# Mutations in a minibinder against the ribosomal processing cysteine protease Prp

The starting design was a helical minibinder of 93 residues that laid its first, second and fourth helices against a largely helical surface of the target, the ribosomal processing cysteine protease Prp from Eubacteriales. All structures and binding effects described here were computed, and none was measured.

Target sequence: MIKAVFAVKGEKFIGFTVKGHSGYAESGNDIICAGVSSALMLTVNTITDFFSVAADMDIRPDNEGYAKFRLKAPYVDDACTMIKSFYTHLTILEEEYGHIDVRTEQC

Starting design: NKDLEEFKEKQFKKDGKEFDKFFKKGDKDFKEYKKYVIKIGVLIVLLPLKDDKKADKLEKELKKEIKDLDIEKELKKLLEIHLRAVLLTLKKN

This is the structural model for those sequences.
């Protein structure tokens, strides 16, 4: 089970914590983990490298499958939209495959 | 142009090791999958440019290219989901 919690302030998606493994395939061919990881890294890299928006992050891609990402204020709209896109992506993966628990948390 | 090429180059470097953990190295289908994840990311990058014309053109090209890819069905489905998520985000703007 992959667990994803998105931090929302008002209507703005400002961060997330993603952890765990899907359990879909226990080999190195877990397509659900690959899909989540690709979407996560695209989101982080676009925000930090292309938008140049400041964020706090703790990303451990190895055995634990752990990632925490949080924008610093002020919450730039383009970065919040990228995080919302990642949330949308995970909800679609959850609907299509299961093995993902996606929720939001007001903060 | 060069901002997009720089973005593509950084994505290949950063994502290569992560993807290798989930797939056998050198898998041809996996190489196509990574390539298209980055192509879809170009749509996301167009958000700050607000160039709807370029985004519409790229969207049409990607839909056709993904449909015609000769890769595993599950990887193609992941690409379609990825594209759908990006399009939903773009259209609300």
């Amino acid at each position: 089970m992959i667990k994803a919690v998105f931090a929302v302030k008002g209507e703005k998606f400002i961060g997330f914590t993603v952890k765990g493994h899907s359990g879909y395939a226990e080999s190195g061919n877990d397509i659900i983990c690959a899909g989540v990881s690709s979407a996560l890294m695209l989101t982080v890299n676009t925000i930090t490298d292309f938008f140049s928006v400041a964020a706090d992050m703790d990303i451990r891609p190895d055995n634990e499958g752990y990632a925490k990402f949080r924008l610093k204020a002020p919450y730039v709209d383009d970065a919040c939209t990228m995080i919302k896109s990642f949330y949308t992506h995970l909800t679609i993966l959850e609907e299509e495959y299961g093995h993902i628990d996606v929720r939001t948390e007001q903060c | 142009n060069k901002d997009l090429e720089e973005f593509k180059e950084k994505q290949f470097k950063k994502d290569g090791k992560e993807f290798d953990k989930f797939f056998k190295k050198g898998d041809k289908d996996f190489k196509e999958y990574k390539k298209y994840v980055i192509k879809i990311g170009v749509l996301i990058v167009l958000l700050p440019l607000k160039d709807d014309k370029k985004a519409d053109k790229l969207e049409k090209e990607l839909k056709k290219e993904i449909k015609d890819l000769d890769i595993e069905k599950e990887l193609k489905k992941l690409l379609e989901i990825h594209l759908r998520a990006v399009l939903l985000t773009l259209k609300k703007n």

On binder helix 1, Phe7 rested against target Thr46 and Phe50, Gln11 and Lys14 hydrogen-bonded to target Asn45, and Lys14 formed a salt bridge with target Asp49. On helix 2, Tyr33 hydrogen-bonded to target Ser38, while Ile44, Val45 and Pro48 met target Met82, Phe50 and Phe51, respectively. Helix 4 ran from target Ile31 and Tyr97 past His89 to Ser85. This design was the first incumbent, the best design so far, from which each mutant was made and against which it was judged.

(1) The F22I/L78Y/A85S mutant was expected to be a much weaker binder than the incumbent. Binder Phe22 had lain against target Cys33 and Ala34, Leu78 against target Ile31, Gly35 and Tyr97, and Ala85 against target Thr88 and His89. The mutant could not be placed reliably on the target, so its contacts were unknown. A tyrosine may have been too bulky for the space beside target Gly35, but this mutant alone could not separate the three mutations.

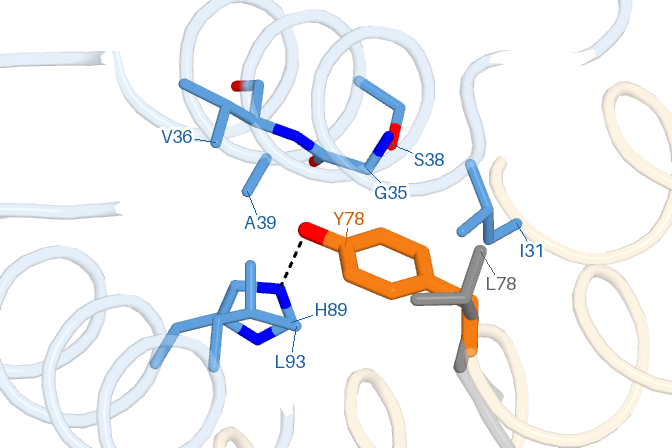
Binder mutation L78Y near target Ile31, Gly35, His89 and Leu93, with the old side chain in gray, the new one in orange and target residues in blue. These views use one predicted model apiece and draw its polar contacts as dashes; the text goes by what most predictions agree on, which may be fewer bonds.

(2) E74I alone gave what was expected to be a far weaker binder. Binder Glu74 had leaned on target Ile31 and hydrogen-bonded to target Tyr97, and with isoleucine no dependable binding geometry emerged. Isoleucine offers nonpolar surface but no side-chain hydrogen bond, which suggested that a polar group helped to locate this end of helix 4.

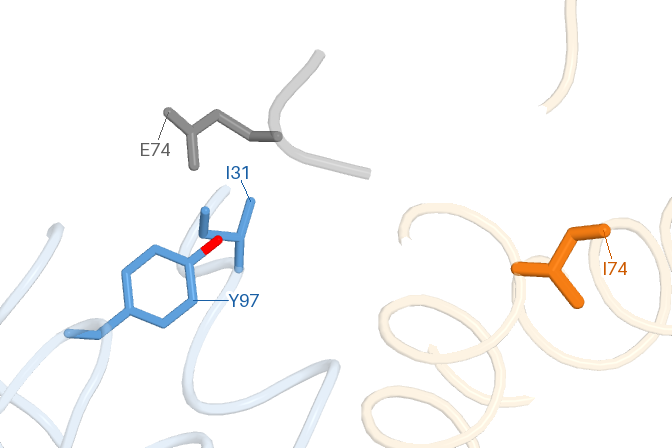
Binder mutation E74I, overlaid on the earlier design's pose, with target Ile31 and Tyr97.

(3) With D15V/V45M/A85S/L88F, predicted binding was about unchanged, and the incumbent stayed. Binder Asp15 had only grazed target Met41 and Asn45, and Val15 found no lasting partner. Met45 took over the contact of Val45 with target Phe50. On helix 4, Ser85 retained target His89 but not Thr88, and Phe88 only brushed target Thr88, on which Leu88 had rested. The larger side chains thus found no new partners, consistent with the neutral result.

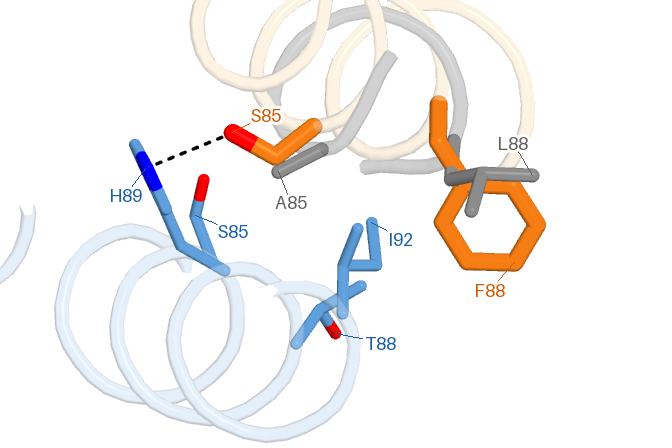
Binder mutations A85S and L88F beside target Ser85, Thr88, His89 and Ile92.

(4) D3I/F22N/E74Y was expected to be a weaker binder. Binder position 3 remained at the fringe of target Phe50. Asn22 hydrogen-bonded to target Ser37, but lacked the packing of Phe22 against target Cys33 and Ala34 and its backbone hydrogen bond to target Asn29. Tyr74 kept the contact with target Ile31 without the bond to Tyr97. Binder Gln11 and Lys14 also lost their hydrogen bonds to target Asn45, although helix 1 formed others nearby. Any of these losses could have contributed.

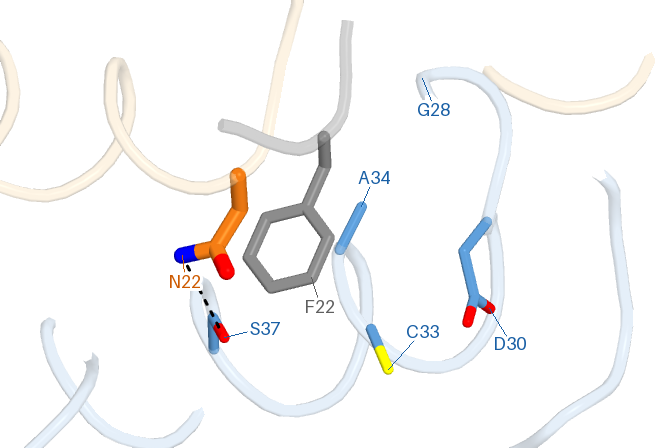
Binder mutation F22N with target Cys33, Ala34 and Ser37.

(5) The single mutation H82T was expected to make the binder neither stronger nor weaker, and was not retained. Like the histidine, binder Thr82 both touched and hydrogen-bonded to target His89, while contacts elsewhere showed a mix of gains and losses. A smaller polar residue apparently could do the same job in this background.

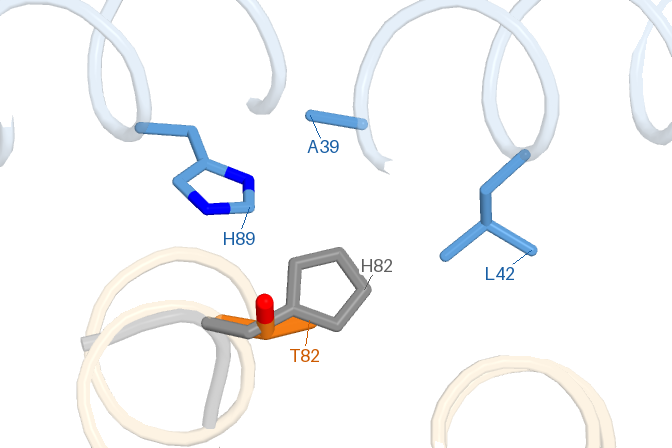
Binder mutation H82T facing target Ala39, Leu42 and His89.

(6) A weaker binder was expected from Y33F. The ring of binder Phe33 lay against target Ser38, but without the tyrosine hydroxyl it could not hydrogen-bond to that residue. Some distant contacts also lapsed, including that of binder Phe7 with target Thr46. Because the mutation removed only the hydroxyl, the hydrogen bond was probably worth more than ring packing alone.

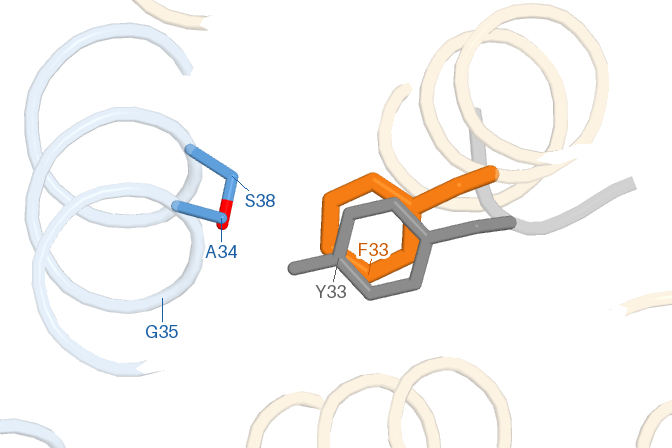
Binder mutation Y33F near target Ala34, Gly35 and Ser38.

(7) L78Y on its own was expected to be a much weaker binder. Binder Leu78 had fitted among target Ile31, Gly35 and Tyr97, whereas the mutant yielded no trustworthy complex. A glycine lets a neighbouring helix approach closely, and a large, rigid ring plausibly prevented that approach. This mutation would have been enough to account for the result of mutant 1.

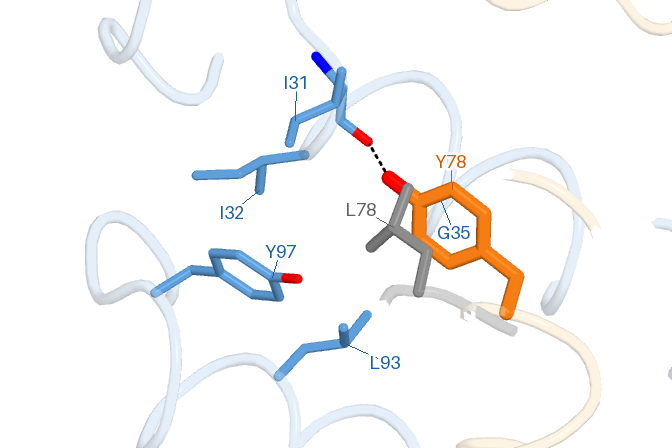
Binder mutation L78Y among target Ile31, Ile32, Gly35, Leu93 and Tyr97.

(8) Q11M was expected to be a stronger binder and became the incumbent. Binder Met11 still lay against target Asn45, although the glutamine's hydrogen bond was gone, and binder Val37 gained contact with target Leu42. Several other contacts disappeared, among them the hydrogen bond from binder Thr89 to target Ser85, so the contacts did not readily explain the gain. One possibility was that methionine, similar in reach to glutamine, cost less to remove from water.

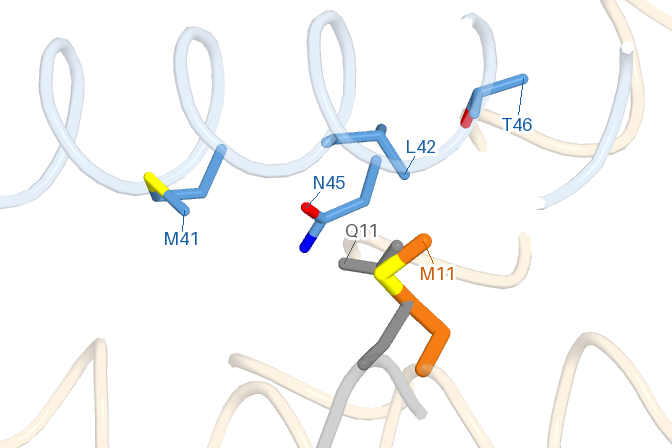
Binder mutation Q11M with target Met41, Leu42, Asn45 and Thr46.

(9) Adding E18V/P48M/T89I produced what was expected to be a stronger binder again, and all three mutations were carried forward. Neither Glu18 nor Pro48 had held a steady contact in the incumbent. Val18 only skimmed target Ser37 and Pro61, but Met48 reached target Phe51, Asp78, Thr81 and Met82. Where binder Thr89 had met only target Ser85, Ile89 also covered target Thr88 and His89. Broader nonpolar packing at binder positions 48 and 89 was a likely explanation, although the binder also shifted on the target and no mutation was tested alone.

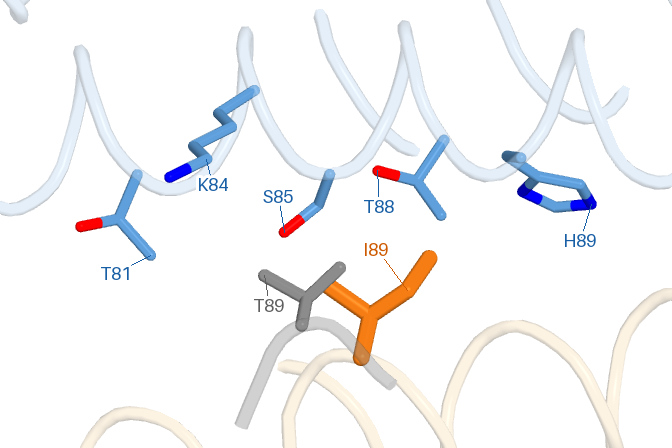
Binder mutation T89I beside target Lys84, Ser85, Thr88 and His89.

(10) L4I/E74D/H82M was expected to bind about as well as the incumbent and was not adopted. Binder Ile4, like Leu4, scarcely reached target Phe50. Asp74 preserved the contact with target Ile31 and made a hydrogen bond to Tyr97 that Glu74 lacked in this incumbent. Binder His82 had touched target Gly35, Ser38 and His89 and hydrogen-bonded to the last; Met82 lay against target Ser38, Leu42 and His89 without that bond. The mutations may each have been neutral or may have offset one another.

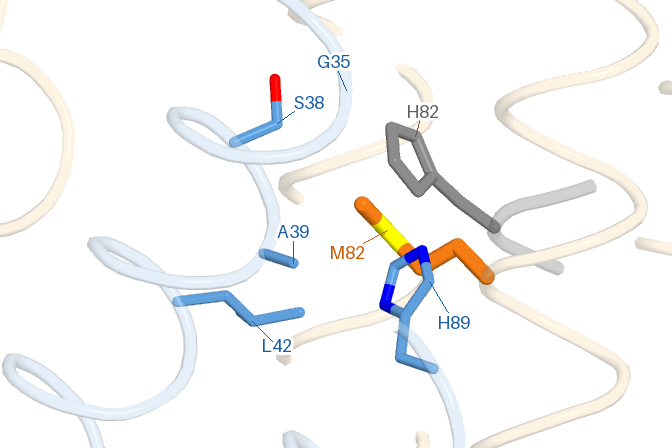
Binder mutation H82M among target Gly35, Ser38, Leu42 and His89.

(11) The D15Q/K21Q/L78D/L90I mutant, expected to be a stronger binder, became the new incumbent. On helix 1, Gln15 gave up the aspartate's hydrogen bond to target Asn45, and Gln21 gave up the lysine's bonds to the backbone of target Pro61 and Asp62; both were left with glancing contacts. On helix 4, Asp78 kept only target Ile31 of the leucine's partners but added a hydrogen bond to target His89. Ile90 settled against target Ser85, which Leu90 had hardly reached. A short carboxylate able to pair with histidine may have suited the tight site that had not accommodated tyrosine, but the gain could be assigned only to the four mutations together.

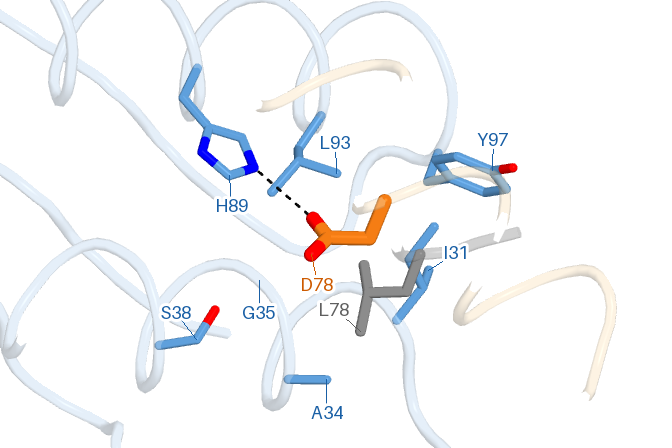
Binder mutation L78D with target Ile31, Gly35, His89 and Tyr97.

(12) F22Y/G41A/H82M was expected to be a weaker binder. Binder Phe22 had become peripheral, whereas Tyr22 lay against target Cys33, Ala34 and Ser37 and hydrogen-bonded to the serine. Binder Ala41, like the glycine, was only just within reach of target Leu42. Met82 kept the histidine's contacts with target Ala39 and His89 and added Leu42. Elsewhere, binder Val37 lost target Ser38 and binder Met48 lost target Met82. Additional contacts at the mutated positions therefore did not ensure better predicted binding.

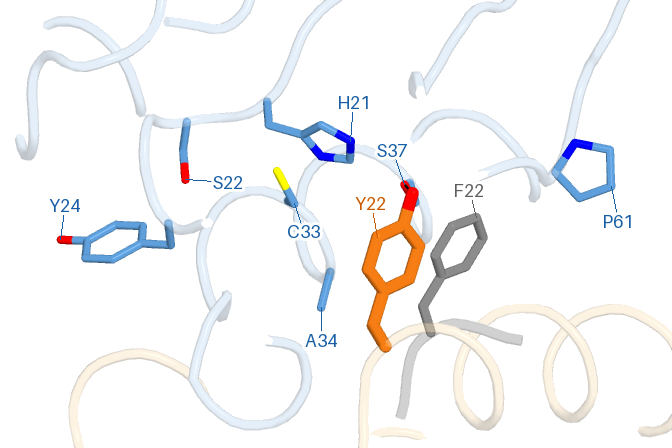
Binder mutation F22Y near target His21, Cys33, Ala34 and Ser37.

(13) By itself, H82M was expected to give a far weaker binder. Binder Met82 touched target Ala39 and His89 just as His82 had, so the contacts did not explain the drop. The mutation had been tolerated in mutant 10, which still had Leu78 and also carried L4I/E74D. Possibly a polar residue at binder position 82 mattered more once Asp78 sat one helical turn away, sharing target His89. H82M may also have caused the decline in mutant 12, softened there by the accompanying mutations.

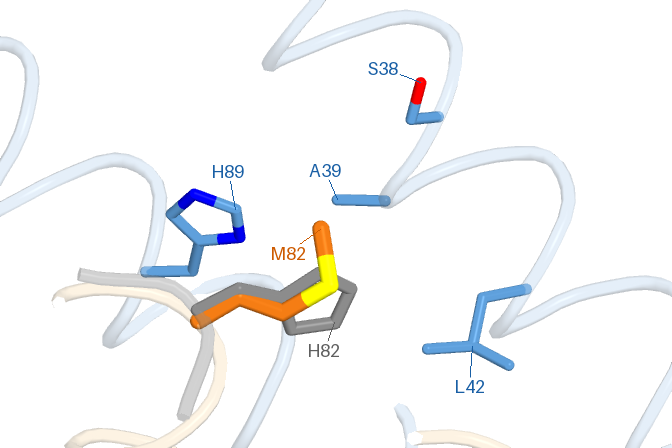
Binder mutation H82M facing target Ser38, Ala39, Leu42 and His89.

(14) A much weaker binder was also expected from M11F/F19H/A85Y/I89L. In the incumbent, Met11 had contacted target Leu42 and Asn45, Phe19 target Ser38, Ala85 target Thr88 and His89, and Ile89 target Lys84, Ser85 and Thr88. The mutant's placement was too uncertain to assign new contacts. Crowding by Tyr85 was a plausible cause, since that closely packed position had accepted the small serine in mutant 3, but the other mutations could not be excluded.

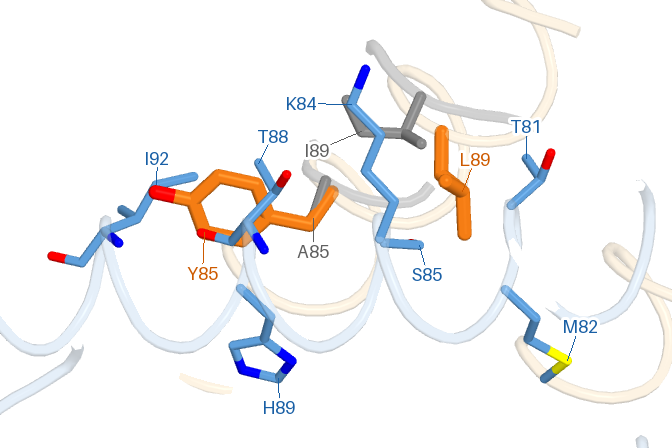
Binder mutations I89L and A85Y, overlaid on the earlier design's pose, with target Lys84, Ser85, Thr88 and His89.

(15) M11K/Y33F/I89T was expected to be a far weaker binder, and no reliable complex was obtained. The mutations put a charge where binder Met11 had met target Leu42, removed the hydroxyl through which Tyr33 bonded to target Ser38 and the Ala34 backbone, and shortened the side chain spanning target Lys84, Ser85 and Thr88. Y33F had already been unfavorable alone, and the other two mutations may have compounded its effect.

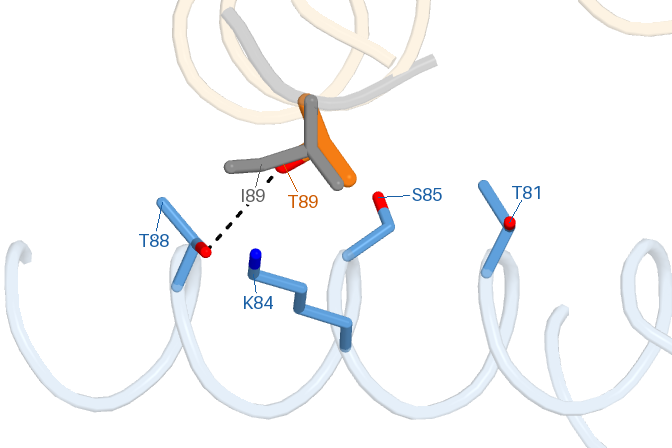
Binder mutation I89T beside target Thr81, Lys84, Ser85 and Thr88.

(16) With Q15N, the design was expected to be a weaker binder. Binder Gln15 had grazed target Met41, and the shorter Asn15 made similarly faint contact with target Met41, Leu42 and Asn45. These contacts offered no clear cause. The lower helix propensity of asparagine may have made helix 1 less stable.

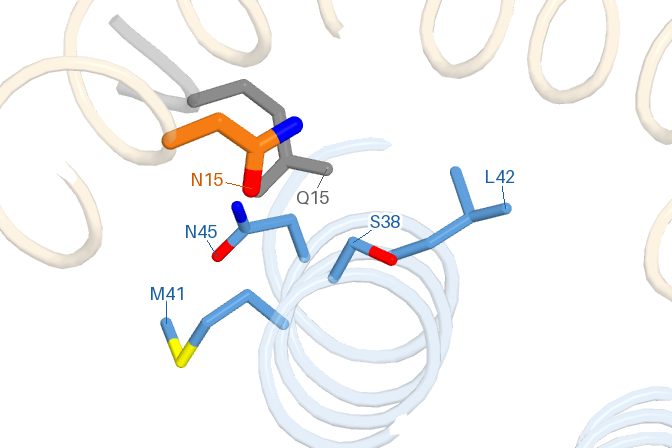
Binder mutation Q15N near target Met41, Leu42 and Asn45.

The best design overall was mutant 11, which carried Q11M/D15Q/E18V/K21Q/P48M/L78D/T89I/L90I relative to the start. It was expected to be a much stronger binder than the starting design, and its interface was modelled with confidence.

Final design: NKDLEEFKEKMFKKQGKVFDQFFKKGDKDFKEYKKYVIKIGVLIVLLMLKDDKKADKLEKELKKEIKDLDIEKELKKDLEIHLRAVLLIIKKN

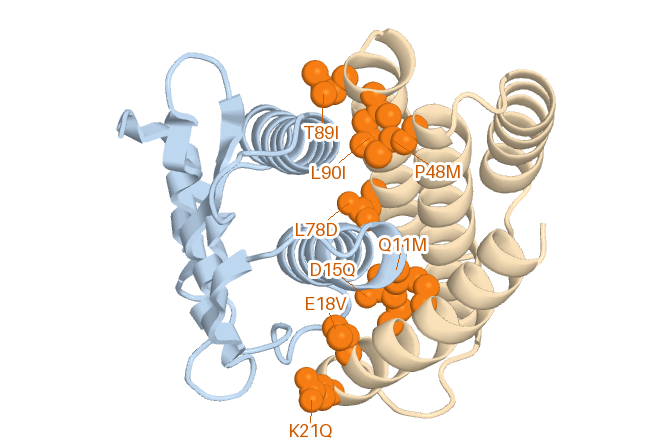
The whole final complex, with the target in pale blue, the binder in pale orange and side chains that differ from the start as orange spheres.

Taken together, the predictions favored a binder that covered the target's nonpolar patch at Leu42, Phe50, Phe51 and Met82 with hydrophobic side chains. Binder Phe7, Met11, Ile44, Val45, Met48 and Leu49 filled this role, while Ile89 and Ile90 covered the region around target Ser85. Of the retained mutations, only Q11M was shown to improve predicted binding on its own. Salt bridges from binder Lys14 to target Asp49 and from binder Lys77 to target Glu96 flanked the interface, though neither lysine was varied.

The predictions also favored polar groups at particular binder positions: a tyrosine at 33 to bond with target Ser38 and the Ala34 backbone, an acidic residue at 74 near target Ile31 and Tyr97, and Asp78 together with His82 against target His89. A small residue appeared to suit binder position 85, and glutamine was preferred to asparagine at 15. They argued against tyrosine at binder position 78, isoleucine at 74, loss of the Tyr33 hydroxyl, and methionine at 82 in the design that carried Asp78.